Designing an antibody Fv against a bacterial addiction module antidote protein

The starting design is an antibody Fv, modelled with loops from both chains against an addiction module antidote protein from Gammaproteobacteria.

Target: MGKTAEFKTSDYLQSEQDRAEYLKVALESNDDKLILLAMREIIDSMGGMSQLSQDTGLARESLYRTLSKKGNPRFDTLIKLLDYIGLEIDFIPKHKKAV

Starting design: VH: DVKLQESGGGLVQPGGSLKLSCAASGFTFSSFGMSWVRQTPEKRLEWVAYINADGSRIYYPDTVKGRFTISRDNAKNTLYLQMNSLKEDTAMYYCARHRTLPFNPDSKEVWGAGTTVTVSS VL: DIQMTQSPSSLSASLGGKVTITCKASQDIEEHLAWYQHKPGKGPRLLIHYAWYELPGIPSRFSGSGSGRDYSFSISNLEPEDIATYYCLQSFKGFTFGGGTKLEIK

Backbone model:
Amino acid sequence: MGKTAEFKTSDYLQSEQDRAEYLKVALESNDDKLILLAMREIIDSMGGMSQLSQDTGLARESLYRTLSKKGNPRFDTLIKLLDYIGLEIDFIPKHKKAV
Amino acid sequence: DVKLQESGGGLVQPGGSLKLSCAASGFTFSSFGMSWVRQTPEKRLEWVAYINADGSRIYYPDTVKGRFTISRDNAKNTLYLQMNSLKEDTAMYYCARHRTLPFNPDSKEVWGAGTTVTVSS
Amino acid sequence: DIQMTQSPSSLSASLGGKVTITCKASQDIEEHLAWYQHKPGKGPRLLIHYAWYELPGIPSRFSGSGSGRDYSFSISNLEPEDIATYYCLQSFKGFTFGGGTKLEIK
């Protein structure tokens, strides 16, 4: 009967732009564990791991392990998760970021 | 400076009512979720009410559900707690602003200094 | 409702030392666990988010870990300012604080 951390985080992760900015902040930390945490919090705001498993066909146990502190998702899994949350990868040259 | 100032505490008889206020300043009040948290005389902390930024989502634990009502007036930058049917509710009551994102230093969690409610005959 | 069992209820340690506080949840809370510091006359201060993430501005000598039902919080290189009561908070299903741990430095 319980739901994941629905009370606070979902207020700030409702739009795809909010989710993108949250992941951008996490990526700027240069800590891949924070990126996985941010993805998990976004998924929690969208109905949780059960809904994700149902919608993507990925096994629940695999998703919990993949999005854990020690997770190391396969690239194809990462792309599928990003697509689910409404995001895609874009490549920006490092020199452009510095300018 | 971000500031939260509670008021309205006092002595009240069992079965009585009391309304707490929390005046907010130094930030855009309507952008933040807010809570009331109490510390009992035994030094236990208990979350007693939550309300999100626009007031559309509210949570109470079973210990106060049906007796306490959290509300907010975003035009007046004020959070409220209406407490009815008071019984074992003696505590220091804190007003708290939740952070917006875990990684954003500019929107950190903030707490007031608290206001005391004493329920006794 | 989820129960949180925090241990120990009090402890005493030396300056420069290390202490560890634990919280056990009555069910899996999927790392939805925070750690707070509370000093008399002030409101509680959030230190650790999501079991292990130290908020910006929090000294690195504070750390958190754990998963499932079992969580730990440690303070290394104890300083006088660390005298406080520490609480865990689960936010997986509602909000439940642990019973608190009063830290004294001798």

Binder residues carry H: for the heavy chain or L: for the light, target residues have no prefix, and numbering is sequential along each chain. Every structure and outcome here reflects a computed view of the interface, not a laboratory measurement.

At the start, the heavy chain's CDR-H3 loop lies across Tyr12 and Tyr22, with H:Phe103 also reaching Val25, Ala26 and Leu34. In CDR-H2, H:Tyr50 and H:Arg57 engage Asp11. On the light chain, L:Glu30 and L:Glu31 form salt bridges with Arg40, while the aromatic rings of CDR-L2 cover Lys33, Leu34, Leu37 and Lys69. Each mutant is made from and compared with the current lead, initially this design.

Mutant 1. What happens with arginine in place of L:Tyr50 and tyrosine in place of L:Phe95? Prediction: The modelled interface is about the same, and neither edit is kept. L:Arg50 still rests against Leu37 and forms a salt bridge with Asp44, but it brings a positive charge near Arg40, where the tyrosine had a hydrogen bond. Attraction and repulsion may cancel. In CDR-L3, either ring meets Phe7.

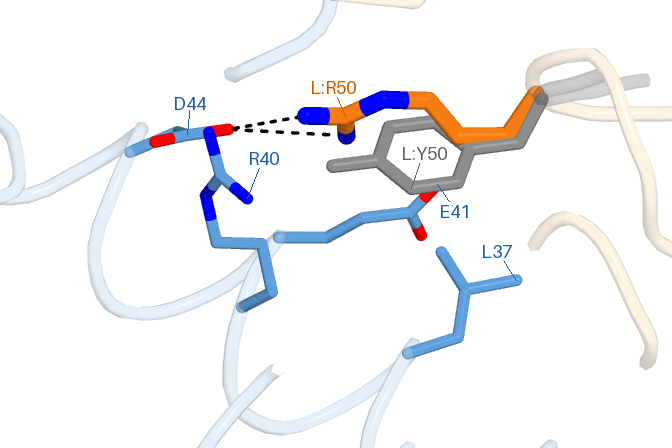
Arginine (orange) in place of L:Tyr50 (gray), with target residues Leu37, Arg40, Glu41 and Asp44 in blue. Dashes in these pictures mark polar contacts in a single prediction; the text counts only contacts that most of the models share.

Mutant 2. What follows from arginine in place of H:Ala53 and proline in place of H:Leu101? Prediction: The modelled interface improves greatly, making this the current lead. Where alanine had no lasting contact, H:Arg53 lies against Tyr12 and hydrogen-bonds to the Asp11 backbone. H:Pro101 nestles among Tyr12, Leu13 and Tyr22, whereas leucine met only Tyr22. The pose shifts, pairing H:Arg99 with Glu41 and both L:Asp28 and L:Glu30 with Arg60. Proline may brace CDR-H3 in a shape that suits this hydrophobic patch, though either edit could be responsible.

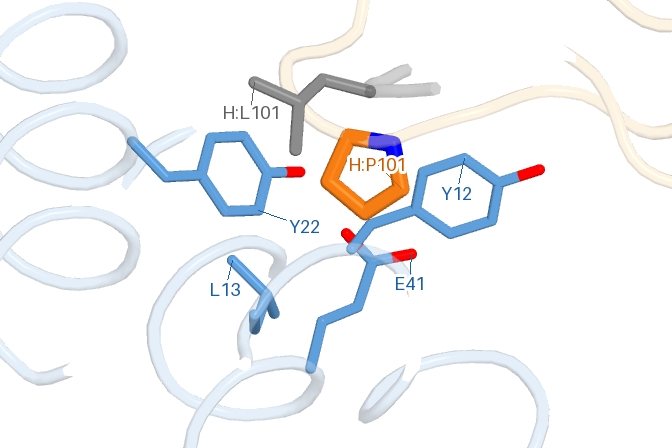
Proline in place of H:Leu101, shown with Tyr12, Leu13, Tyr22 and Glu41.

Mutant 3. How does the design fare with tyrosine in place of L:Trp52 and proline in place of L:Ser91? Prediction: The modelled interface deteriorates sharply, so the current lead stands. Tryptophan covered Leu36, Ser68 and Lys69, but the smaller tyrosine only grazes Lys69. In CDR-L3, proline loses serine's backbone hydrogen bond with Ala5. Both losses plausibly contribute.

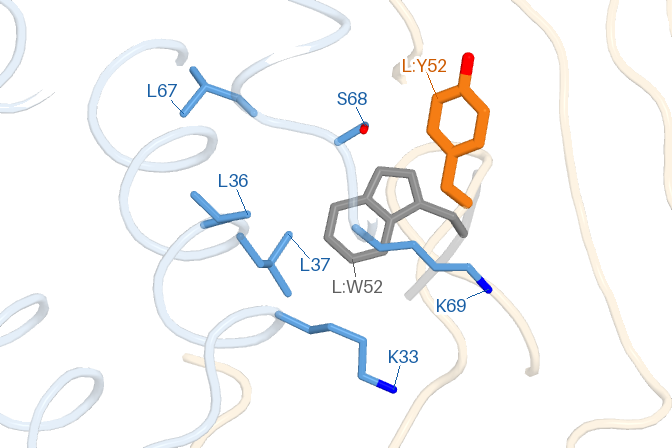
Tyrosine in place of L:Trp52, with target residues including Leu36, Ser68 and Lys69.

Mutant 4. What about histidine in place of H:Gly33 and arginine in place of L:Ser91? Prediction: This pair makes the modelled interface deteriorate and is dropped. In CDR-H1, histidine keeps the backbone hydrogen bond to Tyr12 and adds contact with Asp11 and Tyr12. L:Arg91 gives up the Ala5 bond and merely brushes Phe7. The pose moves, and H:Arg53 loses its bond to Asp11, suggesting that the added bulk displaces useful contacts.

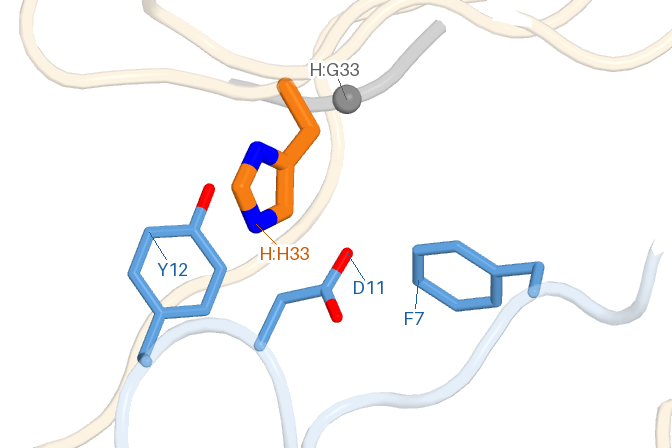
Histidine in place of H:Gly33, shown with Phe7, Asp11 and Tyr12.

Mutant 5. What comes of glutamate in place of L:Trp52 and aspartate in place of L:Phe92? Prediction: The modelled interface improves, and both edits enter the current lead. L:Glu52 lets go of Leu36 but stays against Ser68 and Lys69, adding hydrogen bonds with the latter. L:Asp92 turns phenylalanine's packing against Lys3 into a salt bridge and preserves the backbone pairing with Thr4 and Ala5. Acidic groups seem to suit these lysine-bearing loops, although their separate shares are unknown.

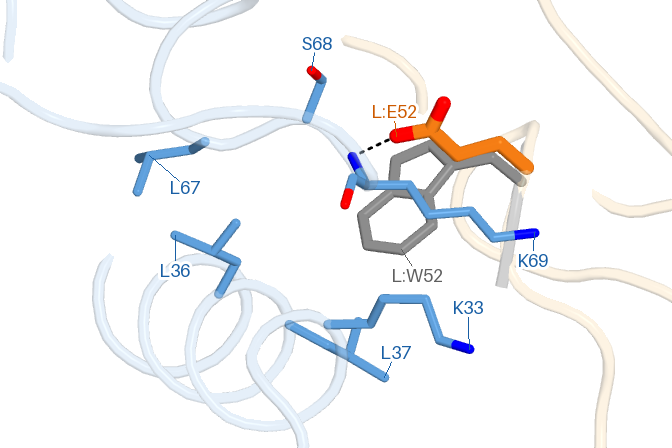
Glutamate in place of L:Trp52, in a view that includes Leu36, Ser68 and Lys69.

Mutant 6. What is the effect of leucine in place of H:Ser31 and proline in place of L:Ser91? Prediction: A large deterioration of the modelled interface rules this mutant out. The local contacts do not explain it, since H:Leu31 retains the backbone bond to Tyr12 and L:Pro91 the one to Ala5. This proline also appeared in mutant 3, so it may strain CDR-L3, but each time it came with another edit.

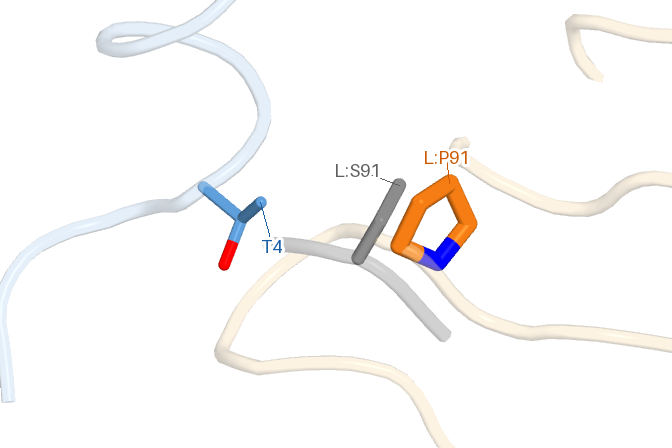
Proline in place of L:Ser91, shown with Thr4.

Mutant 7. How does the design respond to leucine in place of H:Phe32 and serine in place of L:Asp92? Prediction: The modelled interface deteriorates, and the current lead is retained. H:Leu32 skims Tyr12 much as phenylalanine did. Uncharged L:Ser92 keeps the backbone bond with Thr4 but loses both the Ala5 bond and the Lys3 salt bridge, which makes it the likelier cause.

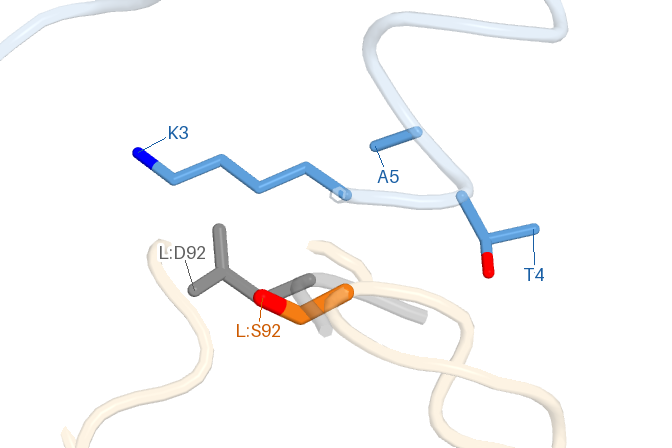
Serine in place of L:Asp92, alongside Lys3, Thr4 and Ala5.

Mutant 8. What results from tyrosine in place of H:Ser31 and leucine in place of H:Arg53? Prediction: The modelled interface holds roughly steady, and the edits are not carried forward. H:Tyr31 adds packing against Tyr12 to the existing backbone bond. H:Leu53 touches Asp11 and Tyr12, but its side chain cannot supply arginine's hydrogen bond, and H:Gly33 loses its own bond to Tyr12. New packing may offset the lost polar contacts.

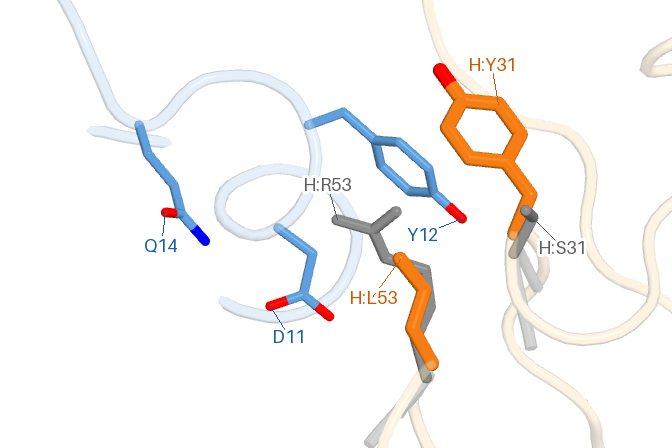
Leucine in place of H:Arg53 and tyrosine in place of H:Ser31, with Asp11, Tyr12 and Gln14.

Mutant 9. What if CDR-L3 has serine in place of L:Gly94 and tyrosine in place of L:Phe95? Prediction: The modelled interface deteriorates severely, and both edits are discarded. Nearby contacts offer little explanation: serine keeps the backbone bond to Thr4, while tyrosine stays against Thr4 and swaps packing for a hydrogen bond at Lys8. Farther off, L:Glu30 loses its bonds to the Met49 and Ser50 backbones. The loop may need glycine's conformational freedom, though the tyrosine was tolerated only in the earlier pose of mutant 1.

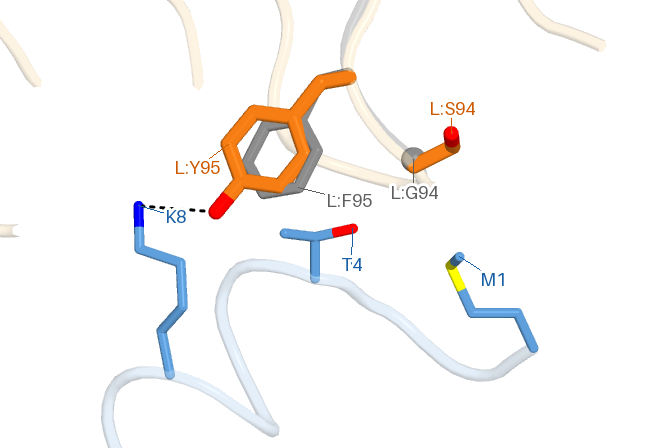
Tyrosine in place of L:Phe95 and serine in place of L:Gly94, with Met1, Thr4 and Lys8.

Mutant 10. What happens with isoleucine in place of H:Phe32 and valine in place of H:Pro102? Prediction: The modelled interface comes out about level, leaving the current lead as it is. H:Ile32, like phenylalanine, hardly reaches Tyr12. H:Val102 makes less contact with Tyr22 than proline did, perhaps balanced by a new hydrogen bond between the H:Pro101 backbone and Tyr22.

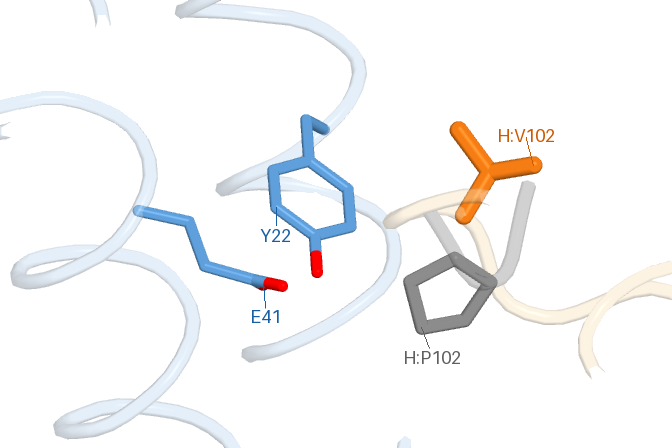
Valine in place of H:Pro102, shown with Tyr22 and Glu41.

Mutant 11. How does the design fare with methionine in place of H:Phe103 and glutamine in place of L:Glu31? Prediction: With these edits the modelled interface improves, and the mutant becomes the current lead. Methionine keeps the contacts with Leu13 and Tyr22 and adds Tyr12, possibly because a flexible chain fits the patch better than a rigid ring. L:Gln31 stays against Tyr64 and exchanges the Arg40 salt bridge for a hydrogen bond. Its neighbour L:Glu30 regains a salt bridge with Arg60 and no longer crowds the like-charged Asp44, so the benefit could come from either chain.

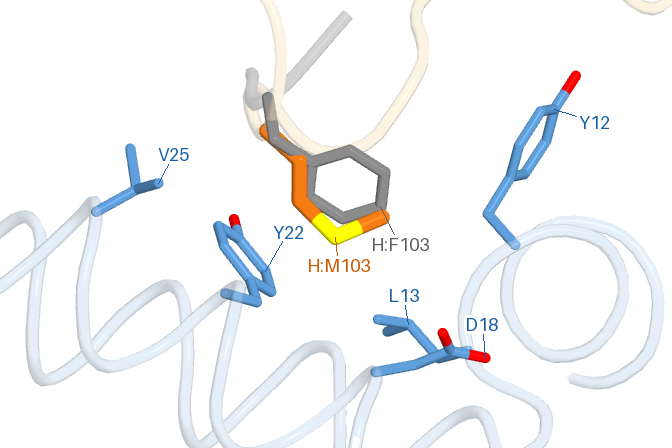
Methionine in place of H:Phe103, with target residues including Tyr12, Leu13 and Tyr22.

Mutant 12. What about tyrosine in place of both H:Met103 and L:Gln31? Prediction: The modelled interface deteriorates greatly, so neither tyrosine stays. H:Tyr103 leaves Tyr12 and Leu13 and makes only glancing contact with Tyr22, while H:Pro101 also loses Leu13. L:Tyr31 lies against Arg40, Met49 and Tyr64 but lacks glutamine's hydrogen bond to Arg40. The bulky rings may keep the loops from seating as before.

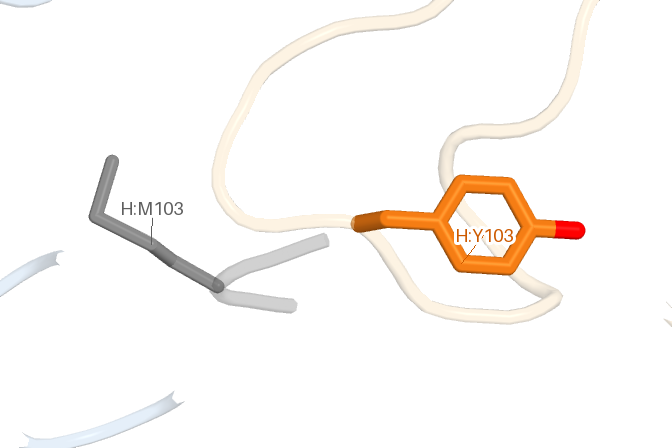
Tyrosine in place of H:Met103, with the old binder laid onto the new pose and no target residue near enough to draw.

Mutant 13. What follows from phenylalanine in place of L:Tyr53 and glutamine in place of L:Lys93? Prediction: Little changes in the modelled interface, and the current lead remains. Without the hydroxyl, L:Phe53 loses the hydrogen bonds to the Leu67 and Lys69 backbones, yet its ring still covers Leu37 and Lys69 and trades Lys33 for Leu36. L:Gln93 meets Lys3 as lysine did. At L:Tyr53, the ring appears to matter more than the hydroxyl.

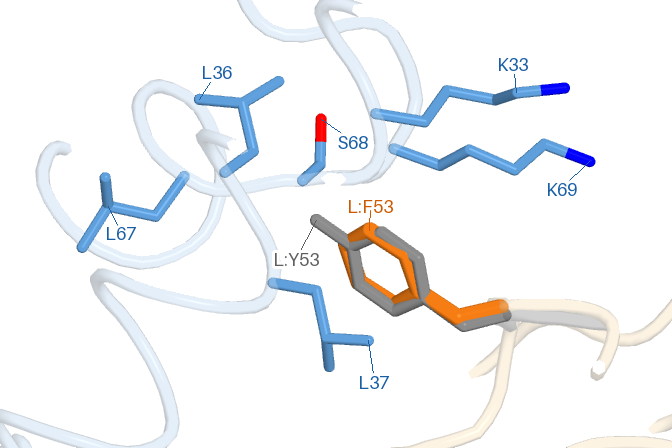
Phenylalanine in place of L:Tyr53, in a view that includes Leu36, Leu37, Leu67 and Lys69.

Mutant 14. What is the effect of threonine in place of H:Pro101 and isoleucine in place of L:Tyr53? Prediction: The modelled interface deteriorates steeply, and the pair is set aside. H:Thr101 keeps Tyr12 and Tyr22, but both it and H:Met103 lose Leu13. L:Ile53 touches only Lys69, giving up Lys33, Leu37 and tyrosine's hydrogen bonds. Thinner hydrophobic coverage at both sites is a likely reason.

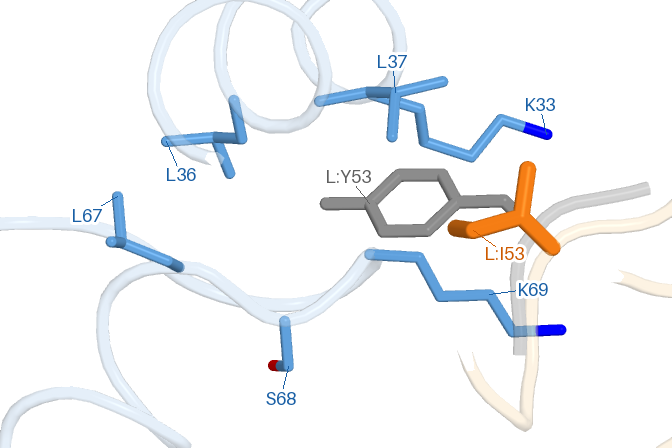
Isoleucine in place of L:Tyr53, with target residues including Lys33, Leu37 and Lys69.

Mutant 15. What comes of leucine in place of H:Pro101 and phenylalanine in place of L:Asp92? Prediction: Restoring these starting residues makes the modelled interface deteriorate, so the current lead stands. Leucine reaches the same target residues as proline, but H:Pro102 loses Tyr22 and H:Arg99 its salt bridge with Glu41, consistent with proline shaping the loop. L:Phe92 preserves the backbone pairing with Thr4 and Ala5 but offers Lys3 no opposite charge.

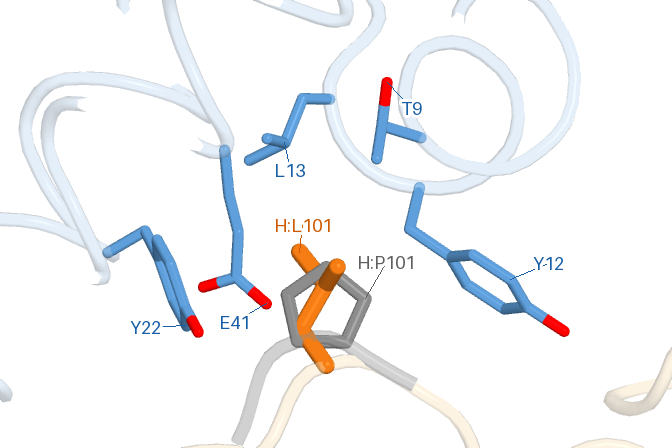
Leucine in place of H:Pro101, in a view that includes Tyr12, Leu13, Tyr22 and Glu41.

Mutant 16. What if CDR-H3 has arginine in place of H:Pro101 and isoleucine in place of H:Pro102? Prediction: The modelled interface deteriorates by a wide margin, and neither edit is adopted. H:Arg101 holds only Tyr22, abandoning Tyr12 and Leu13. H:Ile102 reaches Leu37 and Glu41 and bonds to Tyr22 through its backbone, while H:Met103 trades Leu13 for Leu34. Removing both prolines and adding a charge may rearrange the loop on its hydrophobic patch.

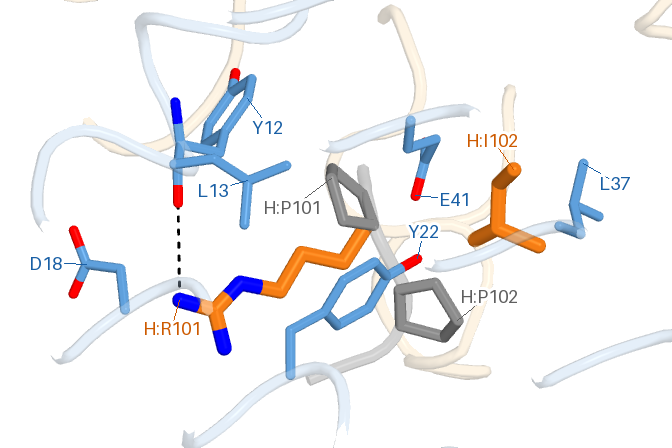
Arginine in place of H:Pro101 and isoleucine in place of H:Pro102, with target residues including Tyr12, Leu13, Tyr22, Leu37 and Glu41.

Mutant 17. What results from glutamine in place of H:Arg99 and lysine in place of L:Tyr53? Prediction: The modelled interface deteriorates sharply, and the edits are rejected. The binder cannot be placed reliably, so its new contacts are unknown. Neutral glutamine cannot reproduce the salt bridge with Glu41, and lysine would put a positive charge where a ring lay against Lys33, Leu37 and Lys69. Either change could be to blame.

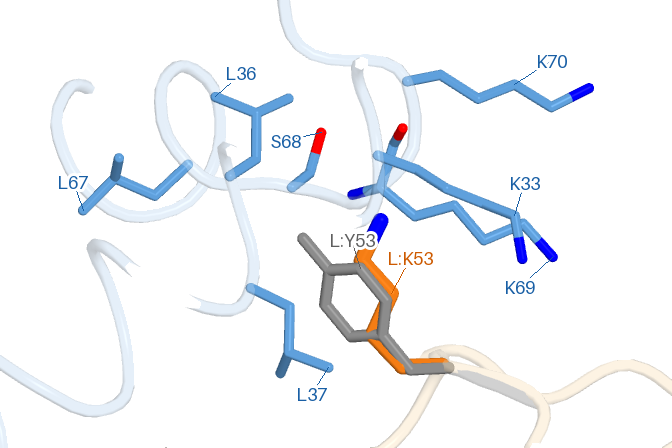
Lysine in place of L:Tyr53, with the mutant laid onto the earlier design's pose and Lys33, Leu37 and Lys69 among the residues drawn.

The best design overall is mutant 11, whose modelled interface is confidently predicted and greatly improved over the start. It carries H:Arg53 and H:Pro101 from mutant 2, L:Glu52 and L:Asp92 from mutant 5, and its own H:Met103 and L:Gln31.

Final design: VH: DVKLQESGGGLVQPGGSLKLSCAASGFTFSSFGMSWVRQTPEKRLEWVAYINRDGSRIYYPDTVKGRFTISRDNAKNTLYLQMNSLKEDTAMYYCARHRTPPMNPDSKEVWGAGTTVTVSS VL: DIQMTQSPSSLSASLGGKVTITCKASQDIEQHLAWYQHKPGKGPRLLIHYAEYELPGIPSRFSGSGSGRDYSFSISNLEPEDIATYYCLQSDKGFTFGGGTKLEIK

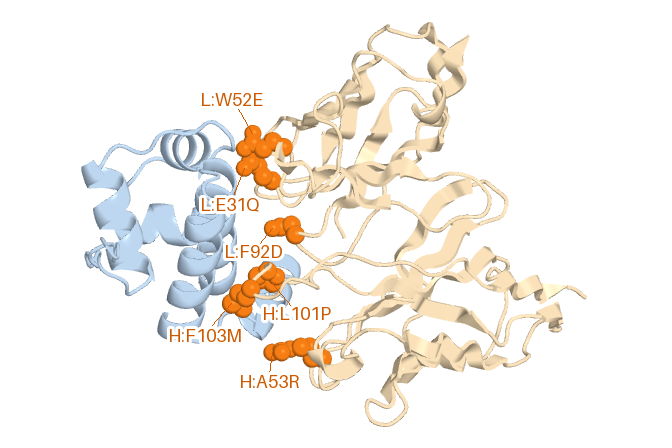
The whole final complex, with the target pale blue, the binder pale orange and side chains that differ from the start as orange spheres.

What this target wants must be inferred from paired edits. On the heavy chain, the predictions favor compact or pliable hydrophobic side chains, H:Pro101 and H:Met103, against Tyr12, Leu13 and Tyr22, with a positive charge at H:Arg99 facing Glu41. H:Arg53 covers Asp11 and Tyr12, though leucine there does about as well alongside H:Tyr31.

On the light chain, they favor an aromatic ring at L:Tyr53 over Leu37 and Lys69, hydrogen bonding from L:Glu52 to Lys69 and from L:Gln31 to Arg40, and acidic partners for Lys3 and Arg60 in L:Asp92, L:Asp28 and L:Glu30. They also favor keeping L:Ser91 and L:Gly94, small residues where the CDR-L3 backbone meets Thr4 and Ala5. The changes they suggest avoiding are proline or arginine in place of L:Ser91, tyrosine in place of H:Met103, loss of the ring at L:Tyr53 or the charge at L:Asp92, and replacement of H:Pro101.